# Editing a nanobody against an Alicyclobacillus cupin

The starting design is a nanobody that lies across the beta strands of a cupin domain-containing protein from Alicyclobacillus, using its three CDR loops and part of its framework.

Target sequence: MEVQRDTPERHHAKHTHPTHEILLIVSGSITFHLGEDDYVCTSGDRLYLLVNTLHASIAGEKGCLYVISIK

Starting nanobody: QVQLVESGGGLVQAGGSLRLSCAASGSISSIFLMGWYRQAPGKQRDFLAVIFDGGSTDYADSVKGRFTISRDNAKNTAYLQMNSLKVEDTAVYYCAALLLDDLGELYWGQGTQVTVSS

In silico complex, binder last:
Amino acid sequence: MEVQRDTPERHHAKHTHPTHEILLIVSGSITFHLGEDDYVCTSGDRLYLLVNTLHASIAGEKGCLYVISIK
Amino acid sequence: QVQLVESGGGLVQAGGSLRLSCAASGSISSIFLMGWYRQAPGKQRDFLAVIFDGGSTDYADSVKGRFTISRDNAKNTAYLQMNSLKVEDTAVYYCAALLLDDLGELYWGQGTQVTVSS
């Protein structure tokens, strides 16, 4: 279980993980770019990232606090 | 199955204080975080505060210095101490919890009304 605190407009470049991950947004907002789609996530939202899924993200204007769990 | 029950809401004059409680019950192995949110009529639900199982906390800027979150792990209970209340703090207040062993689901309480009068 990992807690991530992204500052406003913090960008994470495209990458993959060798694990299945579940993300839960605690506060703020973050947009994940997966394939050709964008997913805007806010408080209480969940995002499932399957193993080896290429993704990037950018935090909203208030940043984002989220929890990452590896399954 | 986990149930969250909020209590301590009510009517208070501006400048006053209230303490909310959120008790978790059911099949609880360990609670990773507990948090407080609120929703005023016609508005989106706002994050207020979160406390993690290690005791670290985070607050929304709008309530920093006025609200304090705490938890009693033995009772599976979180508290929100709200001081210097303003009319704009009027909302339904919701507790949320994330269990360590059930990371796919955030559990929500049914809410407690807080009304701040001028």

Numbering runs sequentially along each chain and follows no antibody scheme. All structures and binding changes here come from a structure prediction model, with nothing measured.

The nanobody's Phe32, Phe52, Leu98 and Leu106 cover a hydrophobic patch formed by target Met1, Val3, Leu24 and Val67. Its Tyr37, Phe47 and Val50 gather around target Val26, and its Asp58 forms a salt bridge with target Arg5.

## The loops around the hydrophobic patch

Round 1 puts leucine in place of Phe52 in CDR2, and the nanobody is predicted to bind far worse. The phenyl ring rests on target Val3, whereas the leucine variant cannot be placed reliably. A flat aromatic surface may matter here.

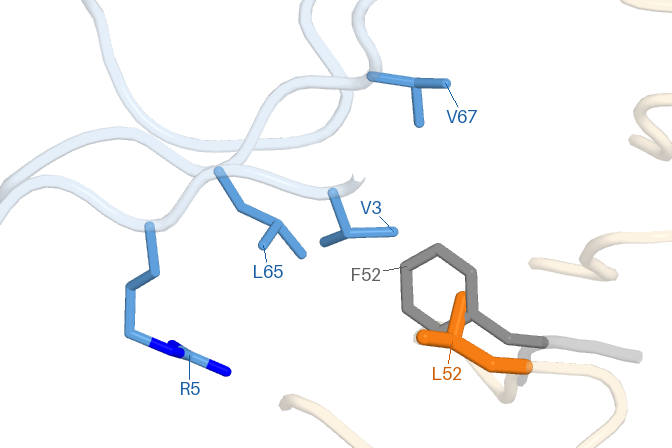
Leucine (orange) in place of Phe52 (gray), with target Val3, Arg5, Leu65 and Val67 in blue. Here and below, any dashes link polar atoms that lie close in one sampled model; only those that persist from model to model count as bonds in the text.

Round 2 combines tyrosine in place of Leu33 in CDR1 with serine in place of Gly104 in CDR3. Predicted binding is worse. Leu33 only grazes target Val26 and Val67, as Gly104 does target Ile22 and Arg46. Both edits add bulk, but without a dependable modelled complex the cause stays open.

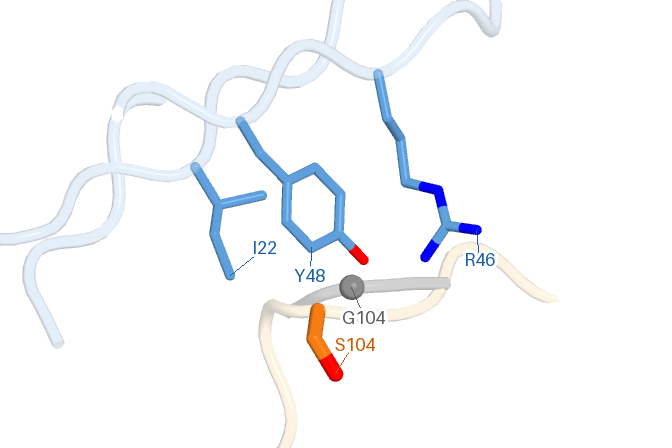
Serine in place of Gly104, with target Ile22, Arg46 and Tyr48.

With leucine in place of Phe32 in CDR1, round 3 is predicted to bind worse. Phenylalanine spans target Met1, Val3 and Val67. The smaller leucine probably covers them less well, though this variant's position on the target is uncertain.

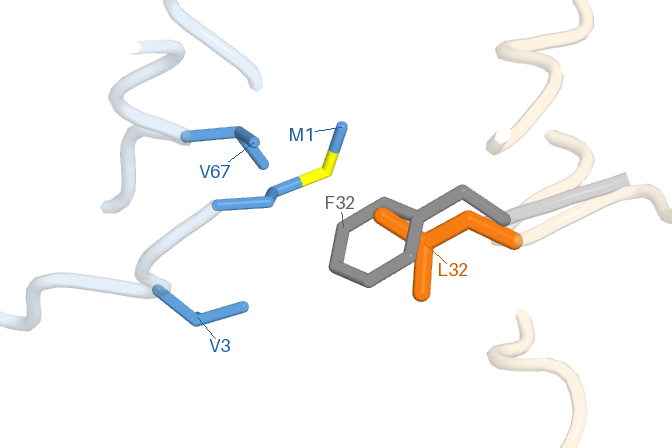
Leucine in place of Phe32, with target Met1, Val3 and Val67.

## CDR2, CDR3 and the charged rim

Round 4 tries asparagine in place of Asp58 in CDR2 and arginine in place of Leu103 in CDR3. It is predicted to bind about as well as the start, which remains the best design so far. Asn58 trades the salt bridge to target Arg5 for a hydrogen bond and still touches target Leu65. Arg103, like the leucine, only skims the surface, while the nanobody's Leu100 settles against target Met1.

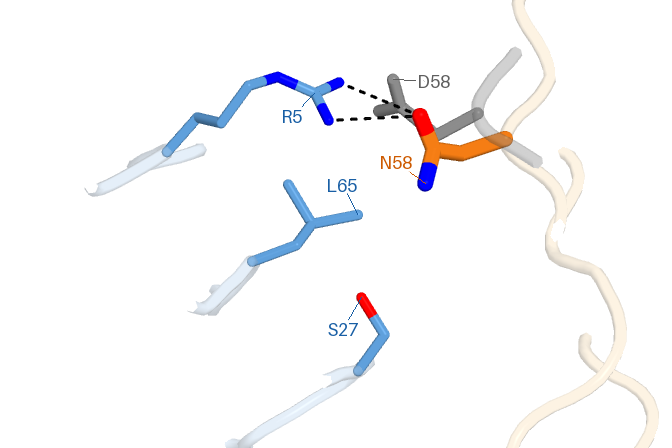
Asparagine in place of Asp58, with target Arg5, Ser27 and Leu65.

Round 5 brings tryptophan in place of Phe52 and aspartate in place of Leu103. The pair is predicted to bind better and is carried forward. The larger ring keeps target Val3 and also reaches Leu65 and Val67. Where leucine made glancing contacts, Asp103 forms a salt bridge with target Lys71 and a backbone hydrogen bond with target Arg46. Framework Arg45 also gains a hydrogen bond to the backbone of target Ser43. Either edit, or both, could be responsible.

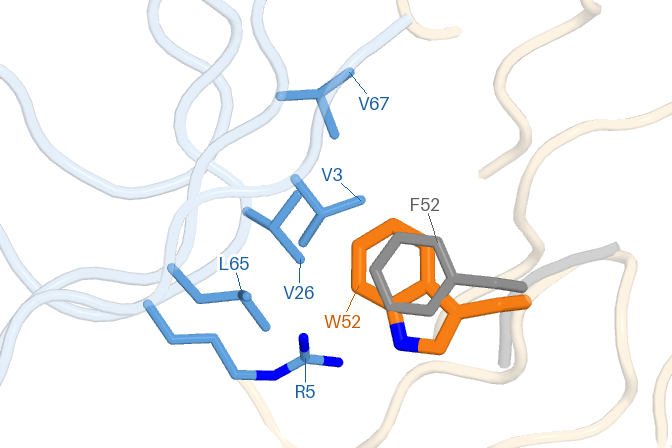
Tryptophan in place of Phe52, with target Val3, Arg5, Val26, Leu65 and Val67.

Proline in place of Leu99 in CDR3, in round 6, improves predicted binding and joins the best design so far. The contacts do not explain this: both residues merely brush target Met1, and framework Tyr37 and Arg45 lose their contacts with target Ser43. Proline may steady a useful loop shape.

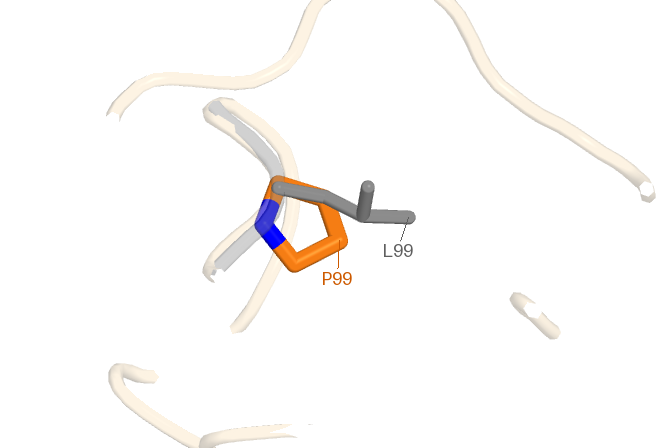
Proline in place of Leu99, with no target residue near enough to draw.

Round 7 has valine in place of Phe32 and phenylalanine in place of Trp52, and is predicted to bind worse than the best design so far. Val32 keeps target Met1 but loses Val3 and Val67, and Phe52 also falls short of target Val67. Shrinking both side chains seems to leave the patch poorly covered.

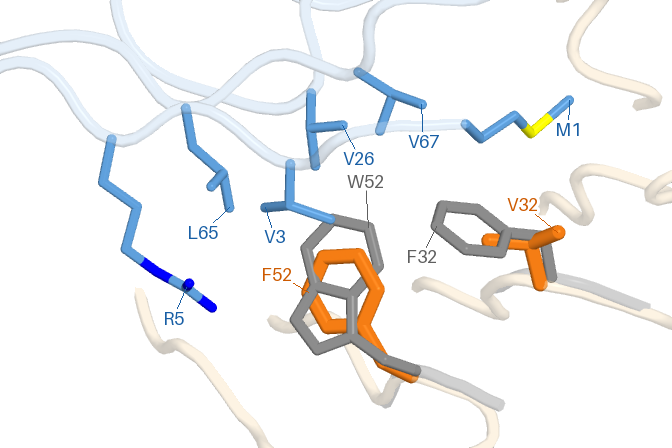
Valine in place of Phe32 and phenylalanine in place of Trp52, with target residues including Met1, Val3, Leu65 and Val67.

In round 8, tryptophan in place of Asp58 makes predicted binding far worse. Aspartate pairs with target Arg5 and leans on Leu65, while tryptophan yields no convincing arrangement. Lost charge and added bulk could both contribute.

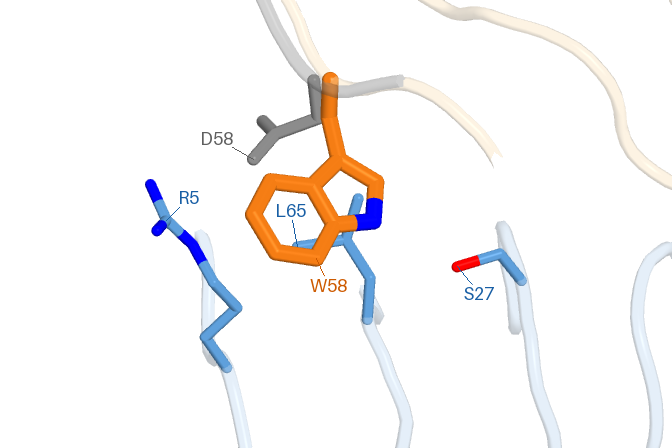
Tryptophan in place of Asp58, with target Arg5, Ser27 and Leu65.

Round 9, phenylalanine in place of Asp103, is predicted to bind worse. The ring keeps contact with target Ile22 and adds Ser69, but gives up the salt bridge to target Lys71 and the backbone hydrogen bond with Arg46. This single edit suggests that those polar links outweigh extra packing.

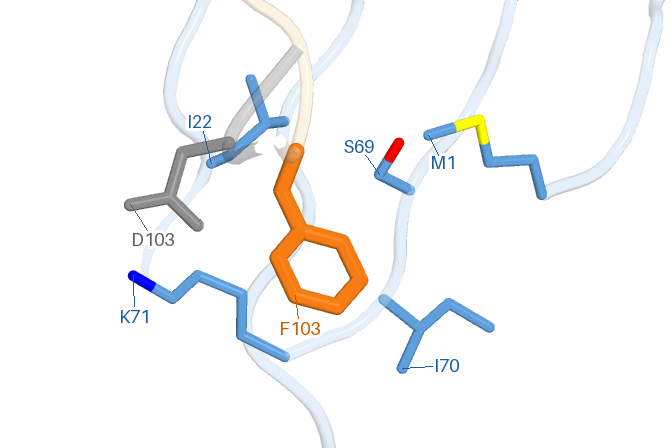
Phenylalanine in place of Asp103, with target residues including Ile22, Ser69 and Lys71.

Round 10 puts phenylalanine in place of Trp52 and leucine in place of Asp103, and the prediction is worse binding. Phe52 holds target Val3 but loses Leu65 and Val67. Leu103 lies against target Ser69, without the links to Arg46 and Lys71. The round 5 pair thus still appears useful with Pro99 present.

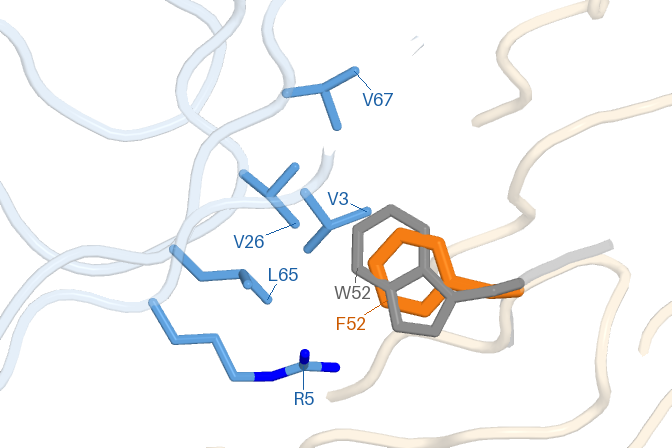
Phenylalanine in place of Trp52, with target Val3, Arg5, Val26, Leu65 and Val67.

## Along the target's N-terminal end

Round 11 revisits leucine in place of Phe32, now on the best design so far, and it is predicted to bind worse. Leu32 retains target Met1 but loses Val3 and Val67, and the nanobody's Leu98 slips off Met1. Hydrophobic character without the ring's reach seems insufficient.

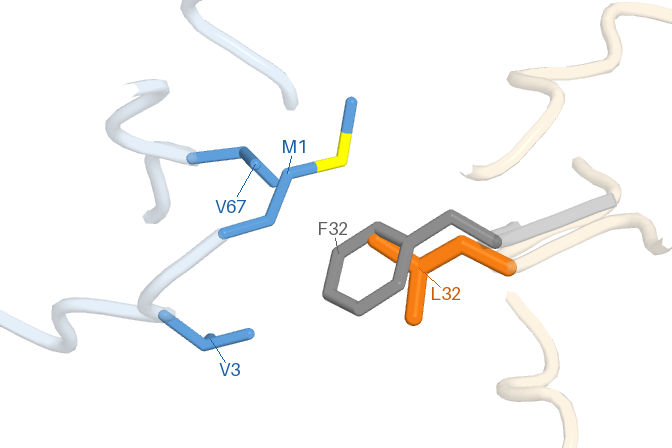
Leucine in place of Phe32, with target Met1, Val3 and Val67.

Threonine in place of Asp58, in round 12, is predicted to bind far worse. The charged partner for target Arg5 is gone, and no reliable complex emerges. Since asparagine is tolerated in round 4, charge is probably only part of the story. The branched threonine may be unable to present its polar group to the arginine.

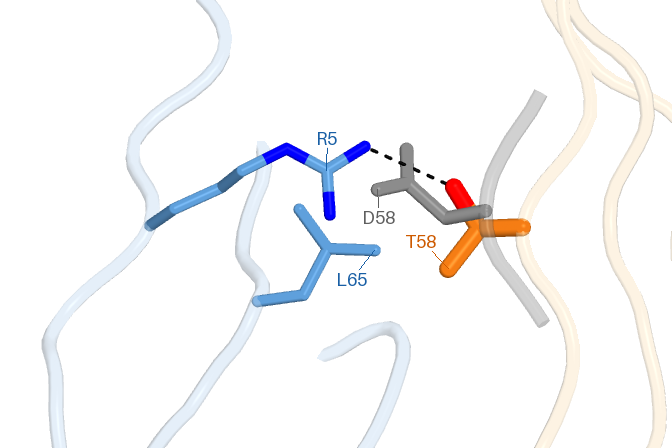
Threonine in place of Asp58, with target Arg5 and Leu65.

Round 13 pairs phenylalanine in place of Asp58 with tryptophan in place of Glu105 in CDR3, for far worse predicted binding. The original residues meet target Arg5 and Arg46 respectively, but the variant has no trustworthy placement. Earlier rounds make position 58 the likelier cause, without clearing Trp105.

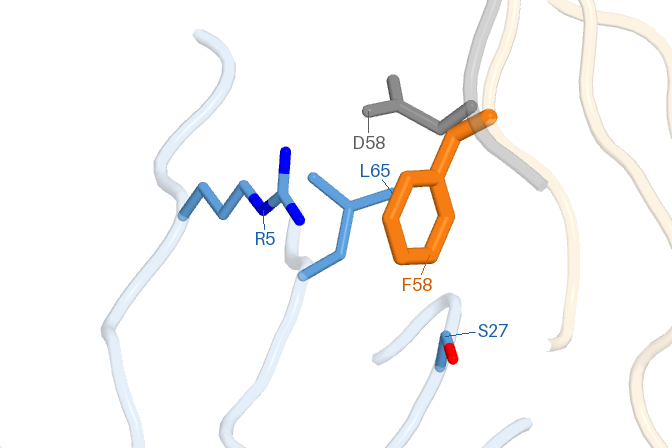
Phenylalanine in place of Asp58, with target Arg5, Ser27 and Leu65.

## CDR3 over target Leu24 and Arg46

Round 14 introduces aspartate in place of Leu98 and tyrosine in place of Leu100. This design is predicted to bind far worse. Asp98 stays against target Leu24 but loses Met1, which Tyr100 now contacts more fully than Leu100 did. A charge on this greasy surface is plausibly costly, though the edits are not separated.

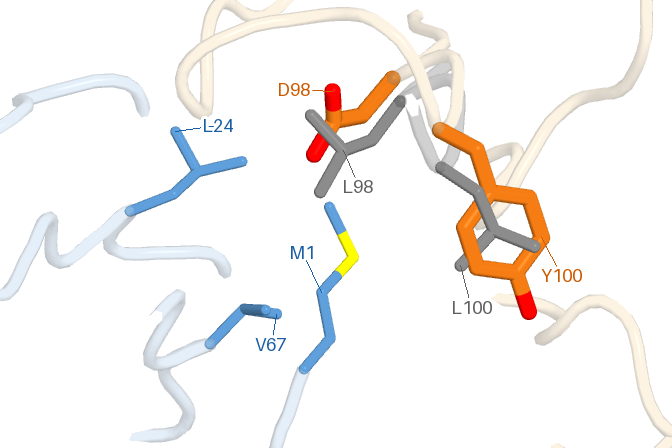
Aspartate in place of Leu98 and tyrosine in place of Leu100, with target Met1, Leu24 and Val67.

In round 15, leucine in place of Glu105 leaves predicted binding essentially unchanged and is not kept. Glutamate lies against target Arg46, while leucine hardly reaches it, so that contact appears to contribute little.

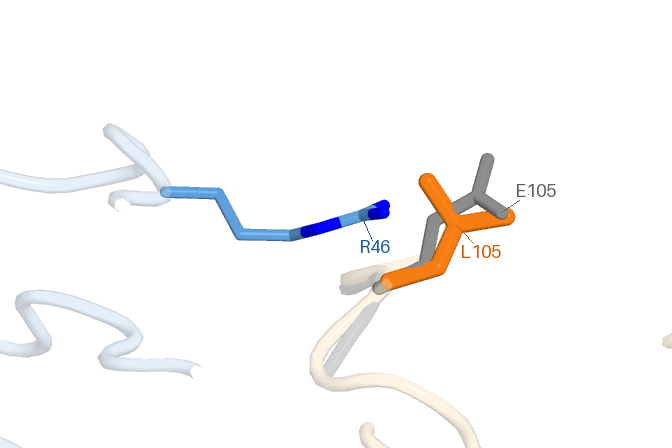
Leucine in place of Glu105, with target Arg46.

Round 16 uses methionine in place of Leu98 and arginine in place of Glu105. It is predicted to bind better and becomes the best design so far. The flexible Met98 keeps target Met1 and Leu24 and extends to Val67. Arg105 brings a positive charge close to target Arg46, which would normally be unfavorable. Methionine is therefore the more plausible source of the gain, but neither edit is tested alone.

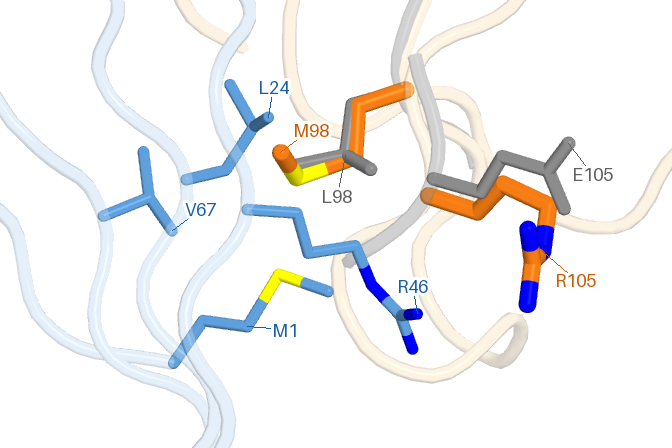
Methionine in place of Leu98 and arginine in place of Glu105, with target Met1, Leu24, Arg46 and Val67.

With glutamine in place of Met98 and leucine in place of Arg105, round 17 is predicted to bind worse. Gln98 keeps target Met1 and Leu24 but loses Val67, and Leu105 removes the like-charge pairing with target Arg46. The nanobody's Asp103 gains contact with target Ser69 but loses its backbone hydrogen bond with Arg46. A polar amide at 98 may suit the patch poorly.

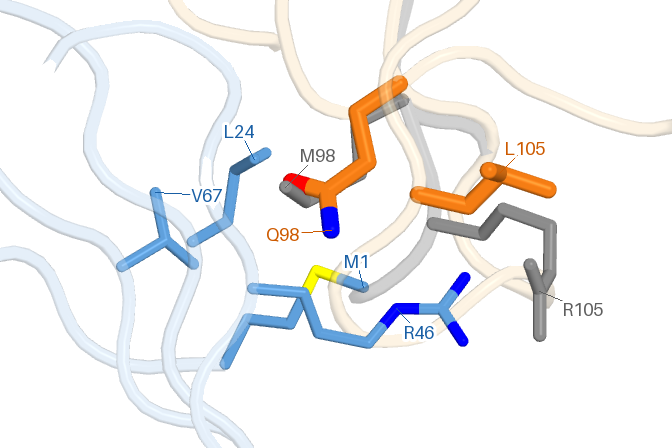
Glutamine in place of Met98 and leucine in place of Arg105, with target Met1, Leu24, Arg46 and Val67.

Round 18 puts phenylalanine in place of Asp58 and glutamate in place of Gly104, and predicted binding is far worse. Target Arg5 loses its partner, and a charged side chain appears where glycine lightly touches target Met1, Leu24, Arg46 and Ser69. The modelled complex is too uncertain to divide the blame.

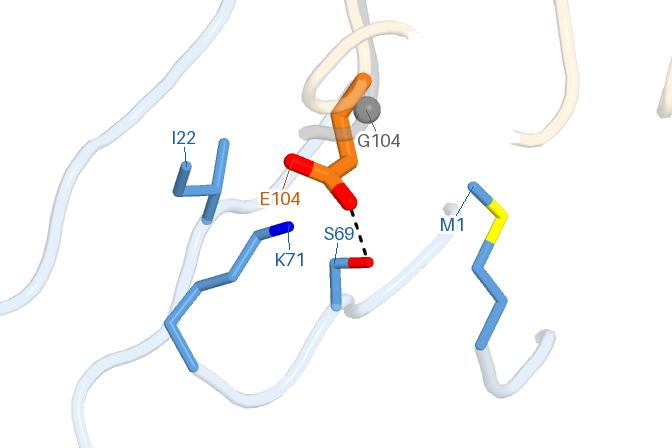
Glutamate in place of Gly104, with target Met1, Ile22, Ser69 and Lys71.

## The interface as a whole

The overall best is the round 16 design, carrying Trp52, Met98, Pro99, Asp103 and Arg105. It is predicted to bind far better than the start, with moderate confidence in the modelled interface.

Final nanobody: QVQLVESGGGLVQAGGSLRLSCAASGSISSIFLMGWYRQAPGKQRDFLAVIWDGGSTDYADSVKGRFTISRDNAKNTAYLQMNSLKVEDTAVYYCAAMPLDDDGRLYWGQGTQVTVSS

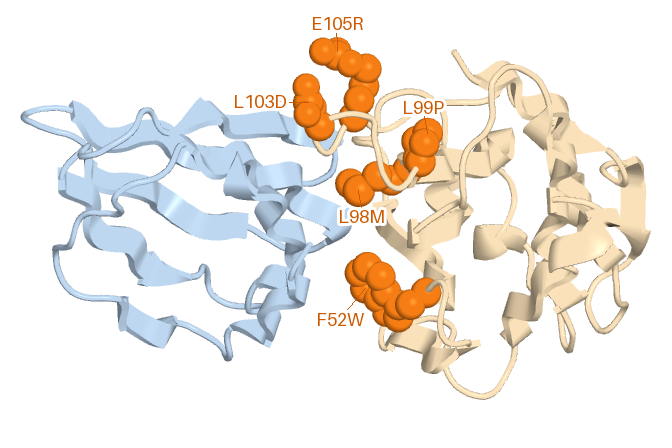
The final complex, with the target pale blue, the nanobody pale orange and side chains that differ from the start as orange spheres.

The predictions favor broad hydrophobic coverage of target Met1, Val3, Leu24, Leu65 and Val67. On the nanobody, that means aromatic rings at 32 and 52 and a long nonpolar side chain at 98, although Trp52 and Met98 each arrive with a second edit. The nanobody's Tyr37, Phe47, Val50 and Leu106 also contact the target but are never varied.

At the rim, the predictions favor aspartate at 58 for target Arg5, with asparagine a possible substitute, and aspartate at 103 for target Lys71. Proline is preferred to leucine at 99, while 105 appears tolerant. They argue against smaller side chains at 32 or 52, threonine or aromatics at 58, hydrophobic residues at 103 and, more tentatively, polar residues at 98 or anything larger than glycine at 104.